# Nanobody against a thermonuclease family protein from Priestia megaterium

## How the starting design sits

The target is a thermonuclease family protein from Priestia megaterium, and the sequence shown may be one domain of it. The binder is a nanobody. Structures and binding effects here are all computed, not measured, and any of them could be mistaken.

Target sequence: MPELIKDLENSLYHYKAYVFEVTDGDTFKVDWDLGRRTTADEIIRFSRINAIELKDDGGEAAKKFTAERVENKTVILKTELDKRGKTKYGGFDRFLAEVYYQTEEGWVNLNDELLEAGLAVIYKRK

Starting design: DVQLVESGGGLVQPGGSLRLSCAASESSYLSGDSAWYRQGPGEQRELVAVIFSDGEPFYADSVKGRFTISRDNAKNMVYLLMSNLRPEDTAVYYCNRLGGGPWGQGTQVTVSS

Structure prediction before any mutation:
């Protein structure tokens, strides 16, 4: 019997992406290989959190924390959807994502790790 | 099953000093990004100081200039030297990896005149 695929819609909009520059604690740039090399850079913003701002004392610590885990590595991004159910595009606007990086123990959600470290706070509405 | 043991706390007068120590049961647990946290009565645990894997420190604004984090990789120990202590520093202090993990019992620091 073939195995049933549950929650197929939940598996959509997961992308492997190479991180080539971390700009602050909750923002970084990626290169996407979709089988036909495209040279466009995409900017990723962490969904649901704000890291400490770069201008504030903790901002460099948040940036360093993020960079140590993802910079020059491949991550998995689960992007947020716009009103039409598609990943938001606005020219070269930032994509909102849950960010997963690999450790020896498995995949870790970096959004959650920044919160637990005390380097970010929950952000949904203000 | 990593176990963390914090020590060195106690009762001190304002302006006093203490040196906290942290040991982990696994020798490499604290050699990455390590941190001290503290929790005051009725408060959430808050980040106090970080020592990154490359040795660079970070301090919360409330303790900058008064506390010094350090690490001895040969002994697998992380330390927090606390100087010019204030009553607001009263808390249970915990060590861990930056980002958390299993927690130890912590060590109580009480600053009282």
């Amino acid at each position: 019997m073939p195995e049933l695929i549950k929650d197929l819609e939940n598996s959509l909009y997961h992308y492997k992406a190479y991180v080539f520059e971390v700009t602050d604690g909750d923002t970084f740039k990626v290169d996407w290989d979709l089988g036909r090399r495209t040279t466009a850079d995409e900017i990723i913003r962490f969904s649901r959190i704000n890291a400490i701002e770069l201008k504030d004392d903790g901002g460099e610590a948040a940036k360093k924390f993020t960079a140590e885990r993802v910079e020059n590595k491949t991550v998995i991004l689960k992007t947020e959807l716009d009103k039409r159910g598609k990943t938001k595009y606005g020219g070269f606007d930032r994509f909102l994502a849950e960010v997963y990086y690999q450790t020896e123990e498995g995949w870790v959600n970096l959004n959650d790790e920044l919160l637990e470290a005390g380097l970010a706070v929950i952000y949904k509405r203000k | 099953d990593v176990q963390l043991v914090e020590s060195g706390g106690g009762l001190v007068q304002p302006g006093g000093s203490l040196r906290l120590s942290c040991a982990a049961s696994e020798s490499s647990y604290l050699s990455g990004d390590s941190a001290w946290y503290r929790q005051g009565p009725g408060e959430q645990r808050e980040l106090v100081a970080v020592i990154f894997s490359d040795g660079e420190p970070f301090y919360a604004d409330s303790v900058k200039g008064r506390f010094t984090i350090s690490r001895d990789n040969a002994k697998n120990m992380v330390y927090l030297l606390m100087s010019n202590l204030r009553p607001e520093d009263t808390a249970v202090y915990y060590c861990n990896r930056l980002g958390g993990g299993p927690w130890g019992q912590g060590t109580q620091v009480t600053v009282s005149s």

Numbering is sequential along each chain. The two chains share some numbers, so the text says which one is meant.

The nanobody sits mainly on two helical stretches of the target, residues 61–69 and 113–117, and on the loop at D57 and G58. In CDR1, the binder's D33 forms a salt bridge with the target's R69, though the target's acidic E68 is also close. In CDR2, F52 packs against A61 and K64 of the target, D54 and E56 both form salt bridges with that K64, and F58 covers G58 and A61. In CDR3, L98 rests on the target's F65 and A117. Framework residues complete the contact: Y37 on A117, L47 on L119, and D61 and K64 of the binder beside the target's D57.

## CDR2 and the end of CDR3

Trial 1 makes two replacements in the starting design, D54Y and G100D. D54 holds a salt bridge with the target's K64, while G100 only grazes the target's E116. The pair is predicted to bind far more weakly. The model settles on no reliable placement, so the new contacts are unknown. Tyrosine gives up the negative charge facing K64 and D100 adds one near E116; either could contribute.

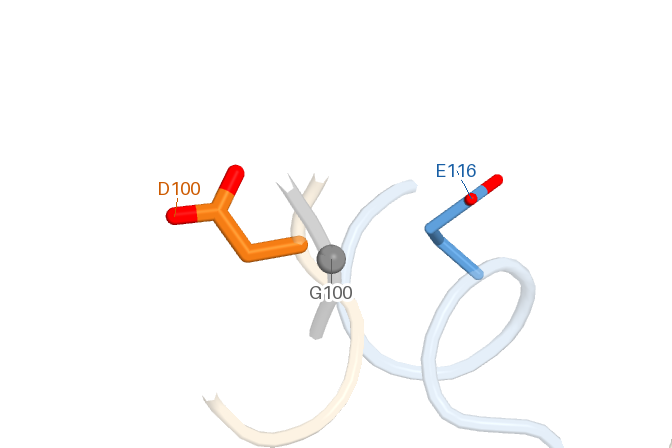
G100D laid onto the earlier design's pose, with the old side chain gray, the new one orange and the target's E116 blue. Only one of the repeated predictions is pictured each time, with dashes for its possible hydrogen bonds; a bond that most other predictions lack is treated as absent in the text.

Trial 2 returns to the starting design and makes L98I and G99W. L98 packs on the target's F65 and A117; G99 lies lightly against F65, E113, E116 and A117. This variant is a far poorer predicted binder, again without a trustworthy pose. Tryptophan's bulk may not fit where glycine had no side chain, but the trial cannot separate the two replacements.

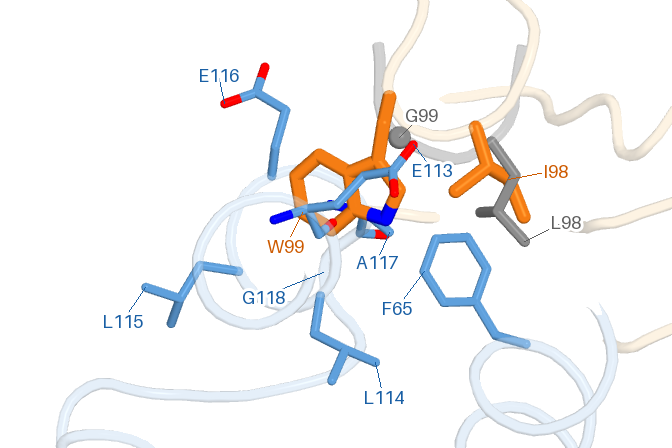
L98I and G99W laid onto the earlier design's pose, near the target's F65, E113, E116 and A117.

Trial 3 makes one replacement in the starting design, G100R, where glycine has only its slight touch on the target's E116. The change is predicted to improve binding, and R100 is carried forward. It now forms a salt bridge with the target's E105 and packs on E113. A positive side chain plausibly suits this acidic part of the target.

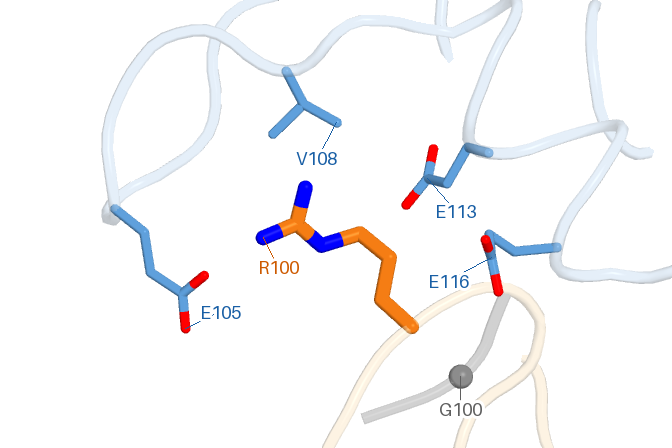
G100R beside the target's E105, V108, E113 and E116.

## CDR2 over the first helix

Trial 4 adds S53K and F58N to the best design so far. S53 lightly touches the target's E68, and F58 packs on D57, G58 and A61. Together the replacements are expected to hurt. K53 does pack on E68, but N58 keeps only A61, and the binder's D61 no longer packs on D57. The smaller, polar asparagine probably covers less of this surface, though S53K may also play a part.

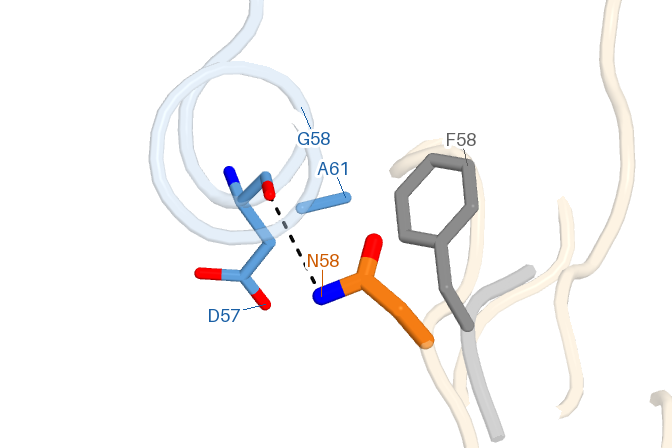
F58N at the target's D57, G58 and A61.

Trial 5 makes four replacements, F52L, E56W, G99R and R100Y. F52 packs on the target's A61 and K64, E56 packs on and forms a salt bridge with K64, G99 brushes E113, E116 and A117, and R100 pairs with E105 and packs on E113. The set is predicted to impair binding severely, and no dependable pose emerges. E56W and R100Y each remove a charge that had an opposite partner, which may be part of the cause.

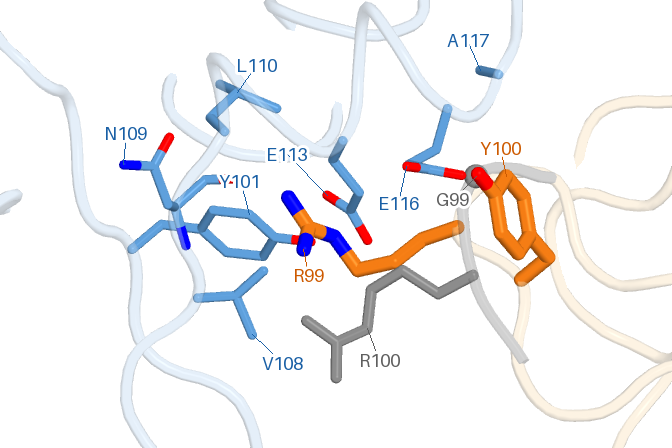
G99R and R100Y laid onto the earlier design's pose, near the target's Y101, V108, E113, E116 and A117.

Trial 6 makes F58R and G99T in the best design so far. F58 covers the target's D57, G58 and A61, and G99 lightly meets E113, E116 and A117. The result is a much poorer predicted binder, with its placement left uncertain. Arginine's charge could in principle suit D57, so charge alone does not account for this; losing the aromatic ring may matter, as may G99T.

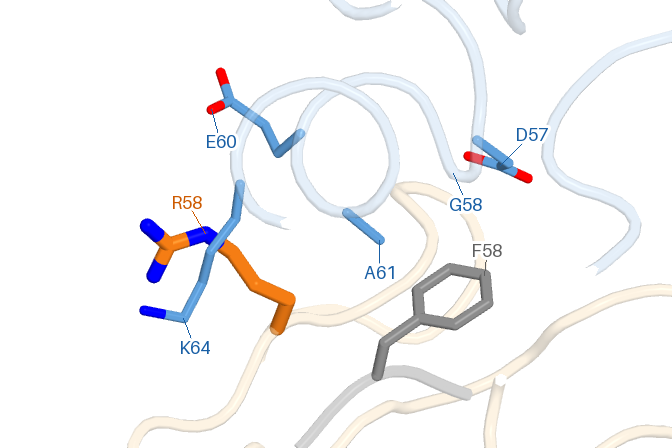
F58R near the target's D57, G58, A61 and K64.

## Acidic side chains in CDR1 and CDR2

Trial 7 makes D33N and Y59D. D33 has its salt bridge with the target's R69 and sits near the like-charged E68; Y59 just reaches D57. The pair is predicted to bind far more weakly, and the model gives no firm pose. Asparagine is close to aspartate in size but uncharged, so the loss of charge opposite R69 is a likely factor. Y59D, which puts an acid near D57, could be another.

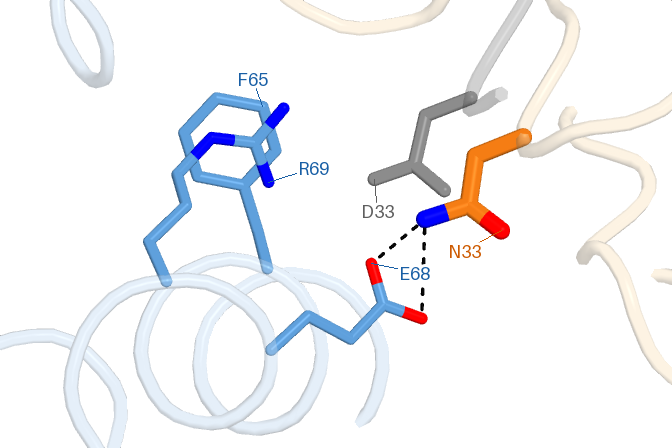
D33N near the target's F65, E68 and R69.

Trial 8 tests D54F alone. D54 forms a salt bridge with the target's K64, with the acidic E68 also nearby. The replacement is expected to hurt badly. Where F54 would sit is unclear, but phenylalanine cannot offer K64 a negative charge, and that probably matters more than the relief of having one less acid near E68.

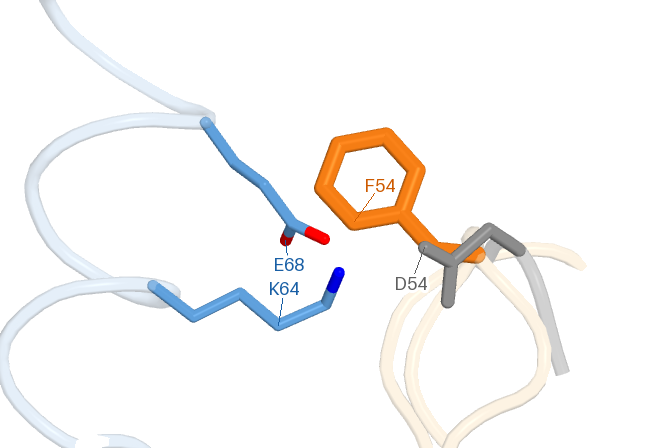
D54F laid onto the earlier design's pose, with the target's K64 and E68.

Trial 9 combines D33Q, D54W, L98V and R100N. The old residues pair with the target's R69 (D33), K64 (D54) and E105 (R100), while L98 packs on F65 and A117 and R100 also packs on E113. Predicted binding falls steeply, and the pose is not reliable. Three charged side chains become uncharged at once, a plausible reason, though the trial cannot rank them.

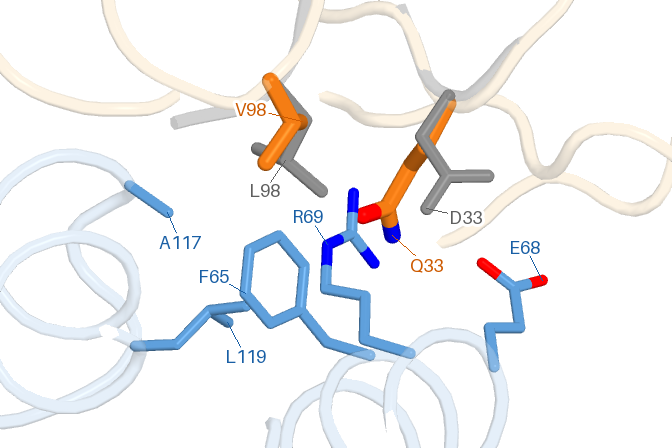
D33Q and L98V laid onto the earlier design's pose, near the target's F65, E68, R69 and A117.

Trial 10 returns to position 54 alone with D54I, again replacing the partner of the target's K64. This too is a far poorer predicted binder, with no settled pose. Isoleucine, like phenylalanine, has no charge to offer K64, so the two single replacements fit the same explanation.

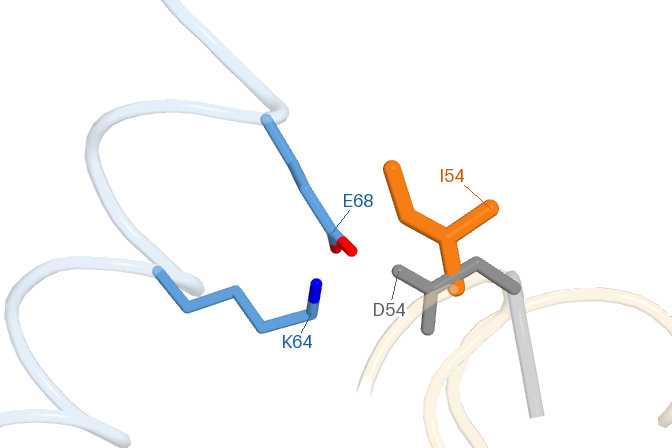
D54I laid onto the earlier design's pose, with the target's K64 and E68.

## CDR3 along the second helix

Trial 11 makes S53T, R97G, L98V and R100I. S53 touches the target's E68 lightly, R97 has no steady contact, L98 packs on F65 and A117, and R100 holds E105 and packs on E113. Binding is predicted to be greatly impaired. T53 and V98 keep the earlier contacts and G97 still has none, whereas I100 only grazes V108, E113 and E116. The visible loss is therefore at position 100, but the trial does not isolate it.

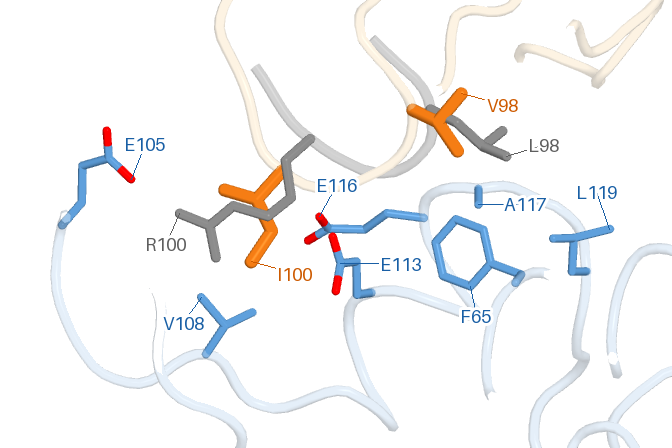
L98V and R100I near the target's F65, E105, V108, E113, E116 and A117.

Trial 12 makes E56D and R100G. E56 both packs on the target's K64 and forms a salt bridge with it; R100 pairs with E105 and packs on E113. The variant is predicted to bind more weakly. D56 keeps the salt bridge but not the packing, as might be expected of a shorter acid, and G100 has no steady contact. Either loss could contribute.

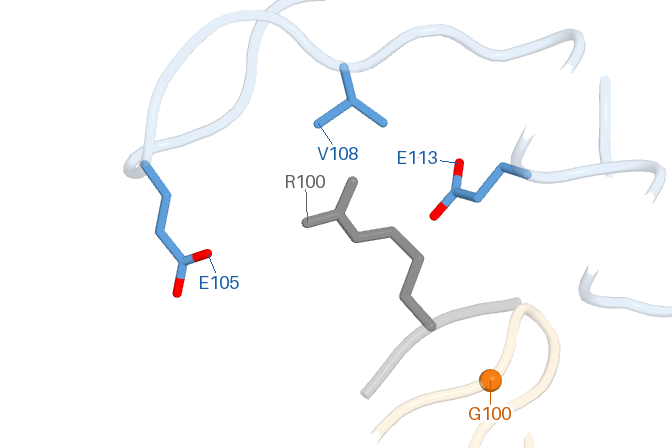
R100G near the target's E105, V108 and E113.

Trial 13 makes F52T, L98W, G99F and R100H. F52 packs on the target's A61 and K64, L98 on F65 and A117, and R100 on E113 while pairing with E105; G99 lightly touches E113, E116 and A117. The combination is expected to hurt a great deal, and its pose cannot be trusted. Two much larger side chains at 98 and 99 may crowd the helices, but nothing here singles them out.

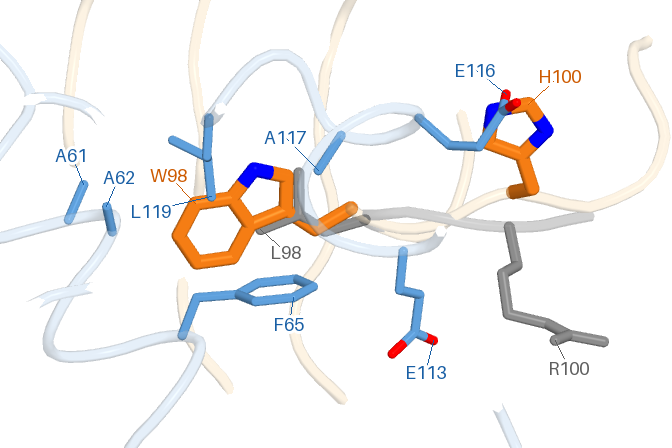
L98W and R100H laid onto the earlier design's pose, near the target's A61, F65, E113, E116 and A117.

## Positions 58, 98 and 99

Trial 14 makes F58Y and L98P. F58 packs on the target's D57, G58 and A61, and L98 on F65 and A117. Together they are predicted to improve binding, so Y58 and P98 join R100 in the best design so far. Both new residues pack on the same target residues as before, so the contacts do not explain the gain or show which replacement brings it.

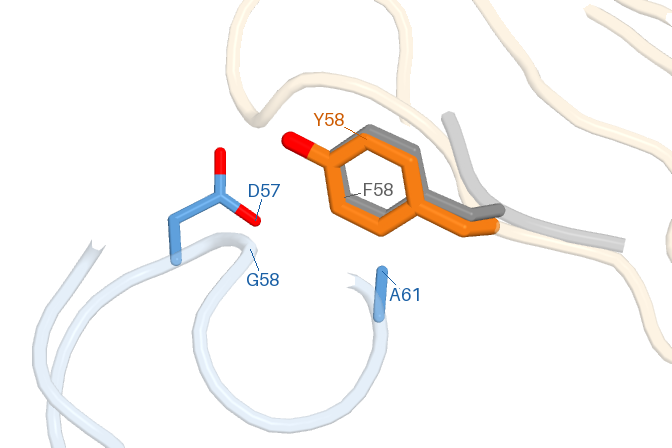
F58Y at the target's D57, G58 and A61.

Trial 15 makes G99N and R100V. G99 lightly touches the target's E113, E116 and A117; R100 now packs on E113 and forms a salt bridge with it. The pair is a far poorer predicted binder, with no clear pose. Valine cannot replace arginine's charge, and asparagine adds a side chain where glycine had none; both remain possible causes.

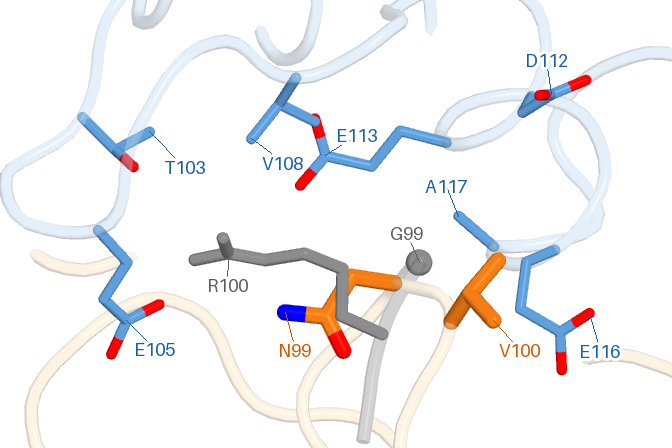
G99N and R100V near the target's E105, V108, E113, E116 and A117.

## CDR1 and the rest of CDR2

Trial 16 tests D33F alone, replacing the residue that pairs with the target's R69 close to E68. It is predicted to bind far more weakly, and the model offers no firm placement. An aromatic ring cannot supply the negative charge that faced R69, which probably explains much of the drop.

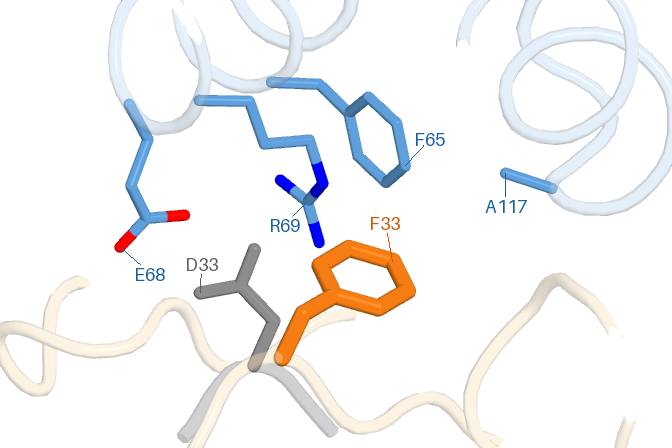
D33F near the target's F65, E68, R69 and A117.

Trial 17 makes S28T, L30F, P57L and Y59H. The first three positions have no steady contact with the target, and Y59 only skims D57. The group is expected to help, and all four replacements are carried forward. Yet T28, F30 and L57 still make no steady contact, and H59 touches D57 as lightly as before. The contacts leave the improvement unexplained.

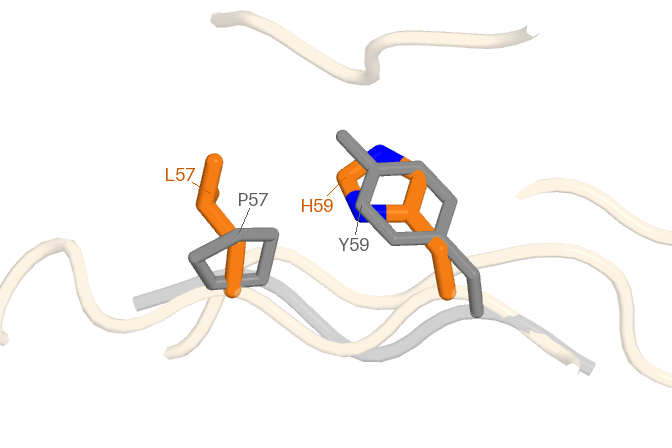
P57L and Y59H, with no target residue close enough to be drawn.

Trial 18 tests D33M alone, again at the salt bridge with the target's R69. It is a poorer predicted binder. M33 packs on F65 and E68, but the salt bridge is gone, F52 no longer packs on F65, and Y58 no longer packs on D57. The new packing apparently does not make up for the lost charge pairing.

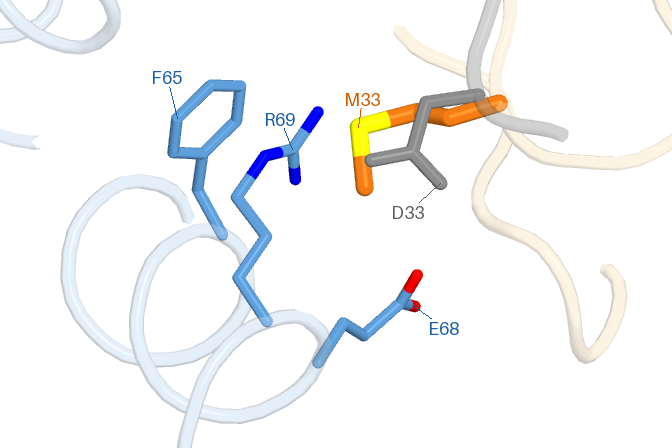
D33M near the target's F65, E68 and R69.

## Position 100

Trial 19 tests R100L alone. In the best design so far, R100 has a hydrogen bond to the target's Y101 and salt bridges with E105 and E113. Predicted binding is about the same, so R100 stays. L100 loses those polar contacts but packs on E113, and that packing may offset much of the loss.

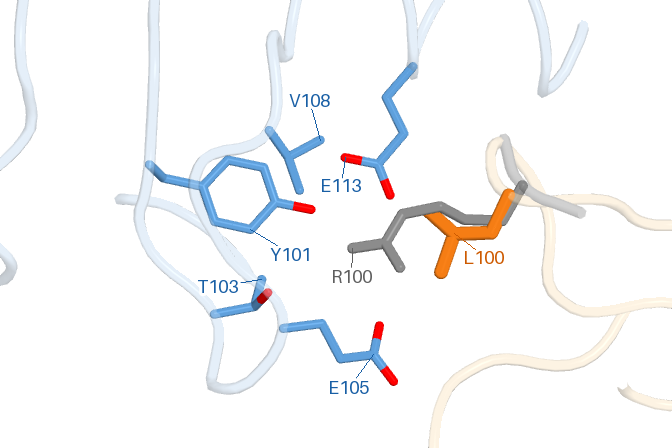
R100L near the target's Y101, E105, V108 and E113.

## The assembled interface

The overall best is the design from trial 17, which carries S28T, L30F, P57L, F58Y, Y59H, L98P and G100R. It is predicted to bind far more tightly than the starting design, in a confidently modelled pose. There, S53 has a hydrogen bond to the target's E68 and Y58 has one to D57.

Final design: DVQLVESGGGLVQPGGSLRLSCAASESTYFSGDSAWYRQGPGEQRELVAVIFSDGELYHADSVKGRFTISRDNAKNMVYLLMSNLRPEDTAVYYCNRPGRGPWGQGTQVTVSS

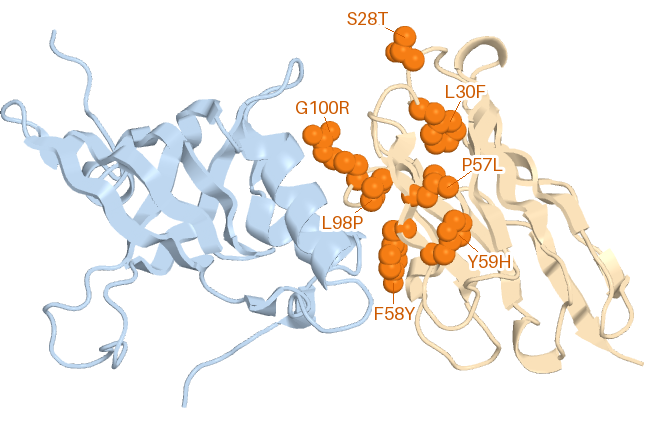
The whole final complex, with the target pale blue, the binder pale orange and the side chains that differ from the start shown as orange spheres.

## What this target wants from a binder

The predictions favor negative charge at binder positions 33 and 54, facing the target's R69 and K64. Every replacement tried at either position is uncharged and comes with weaker predicted binding, including two single replacements at each. Packing by phenylalanine or methionine at 33, or by phenylalanine or isoleucine at 54, is not a predicted substitute. The nearby E68 does not overturn this preference.

An acid at 56 also looks useful against K64, preferably glutamate, which packs as well as pairs, but both replacements there came with others. The same doubt applies to F52, whose ring packs on the first helix. At 58, an aromatic side chain is favored over the asparagine and arginine tried, with tyrosine in the final design.

In CDR3, glycine at 99 is the cautious choice: all five replacements there accompany large predicted losses, though none was tested alone. Proline at 98 is compatible with the best design, but its own effect is unknown. At 100, arginine is predicted to be better than glycine near the acidic E105 and E113, while leucine does about as well, so charge is not strictly required. Aspartate, asparagine, valine and isoleucine there all appear in weaker variants, but always alongside other replacements.

The gain from positions 28, 30, 57 and 59 belongs to the group. Framework residues Y37, L47 and D61 also touch the target, but no trial replaces them, so their importance remains open.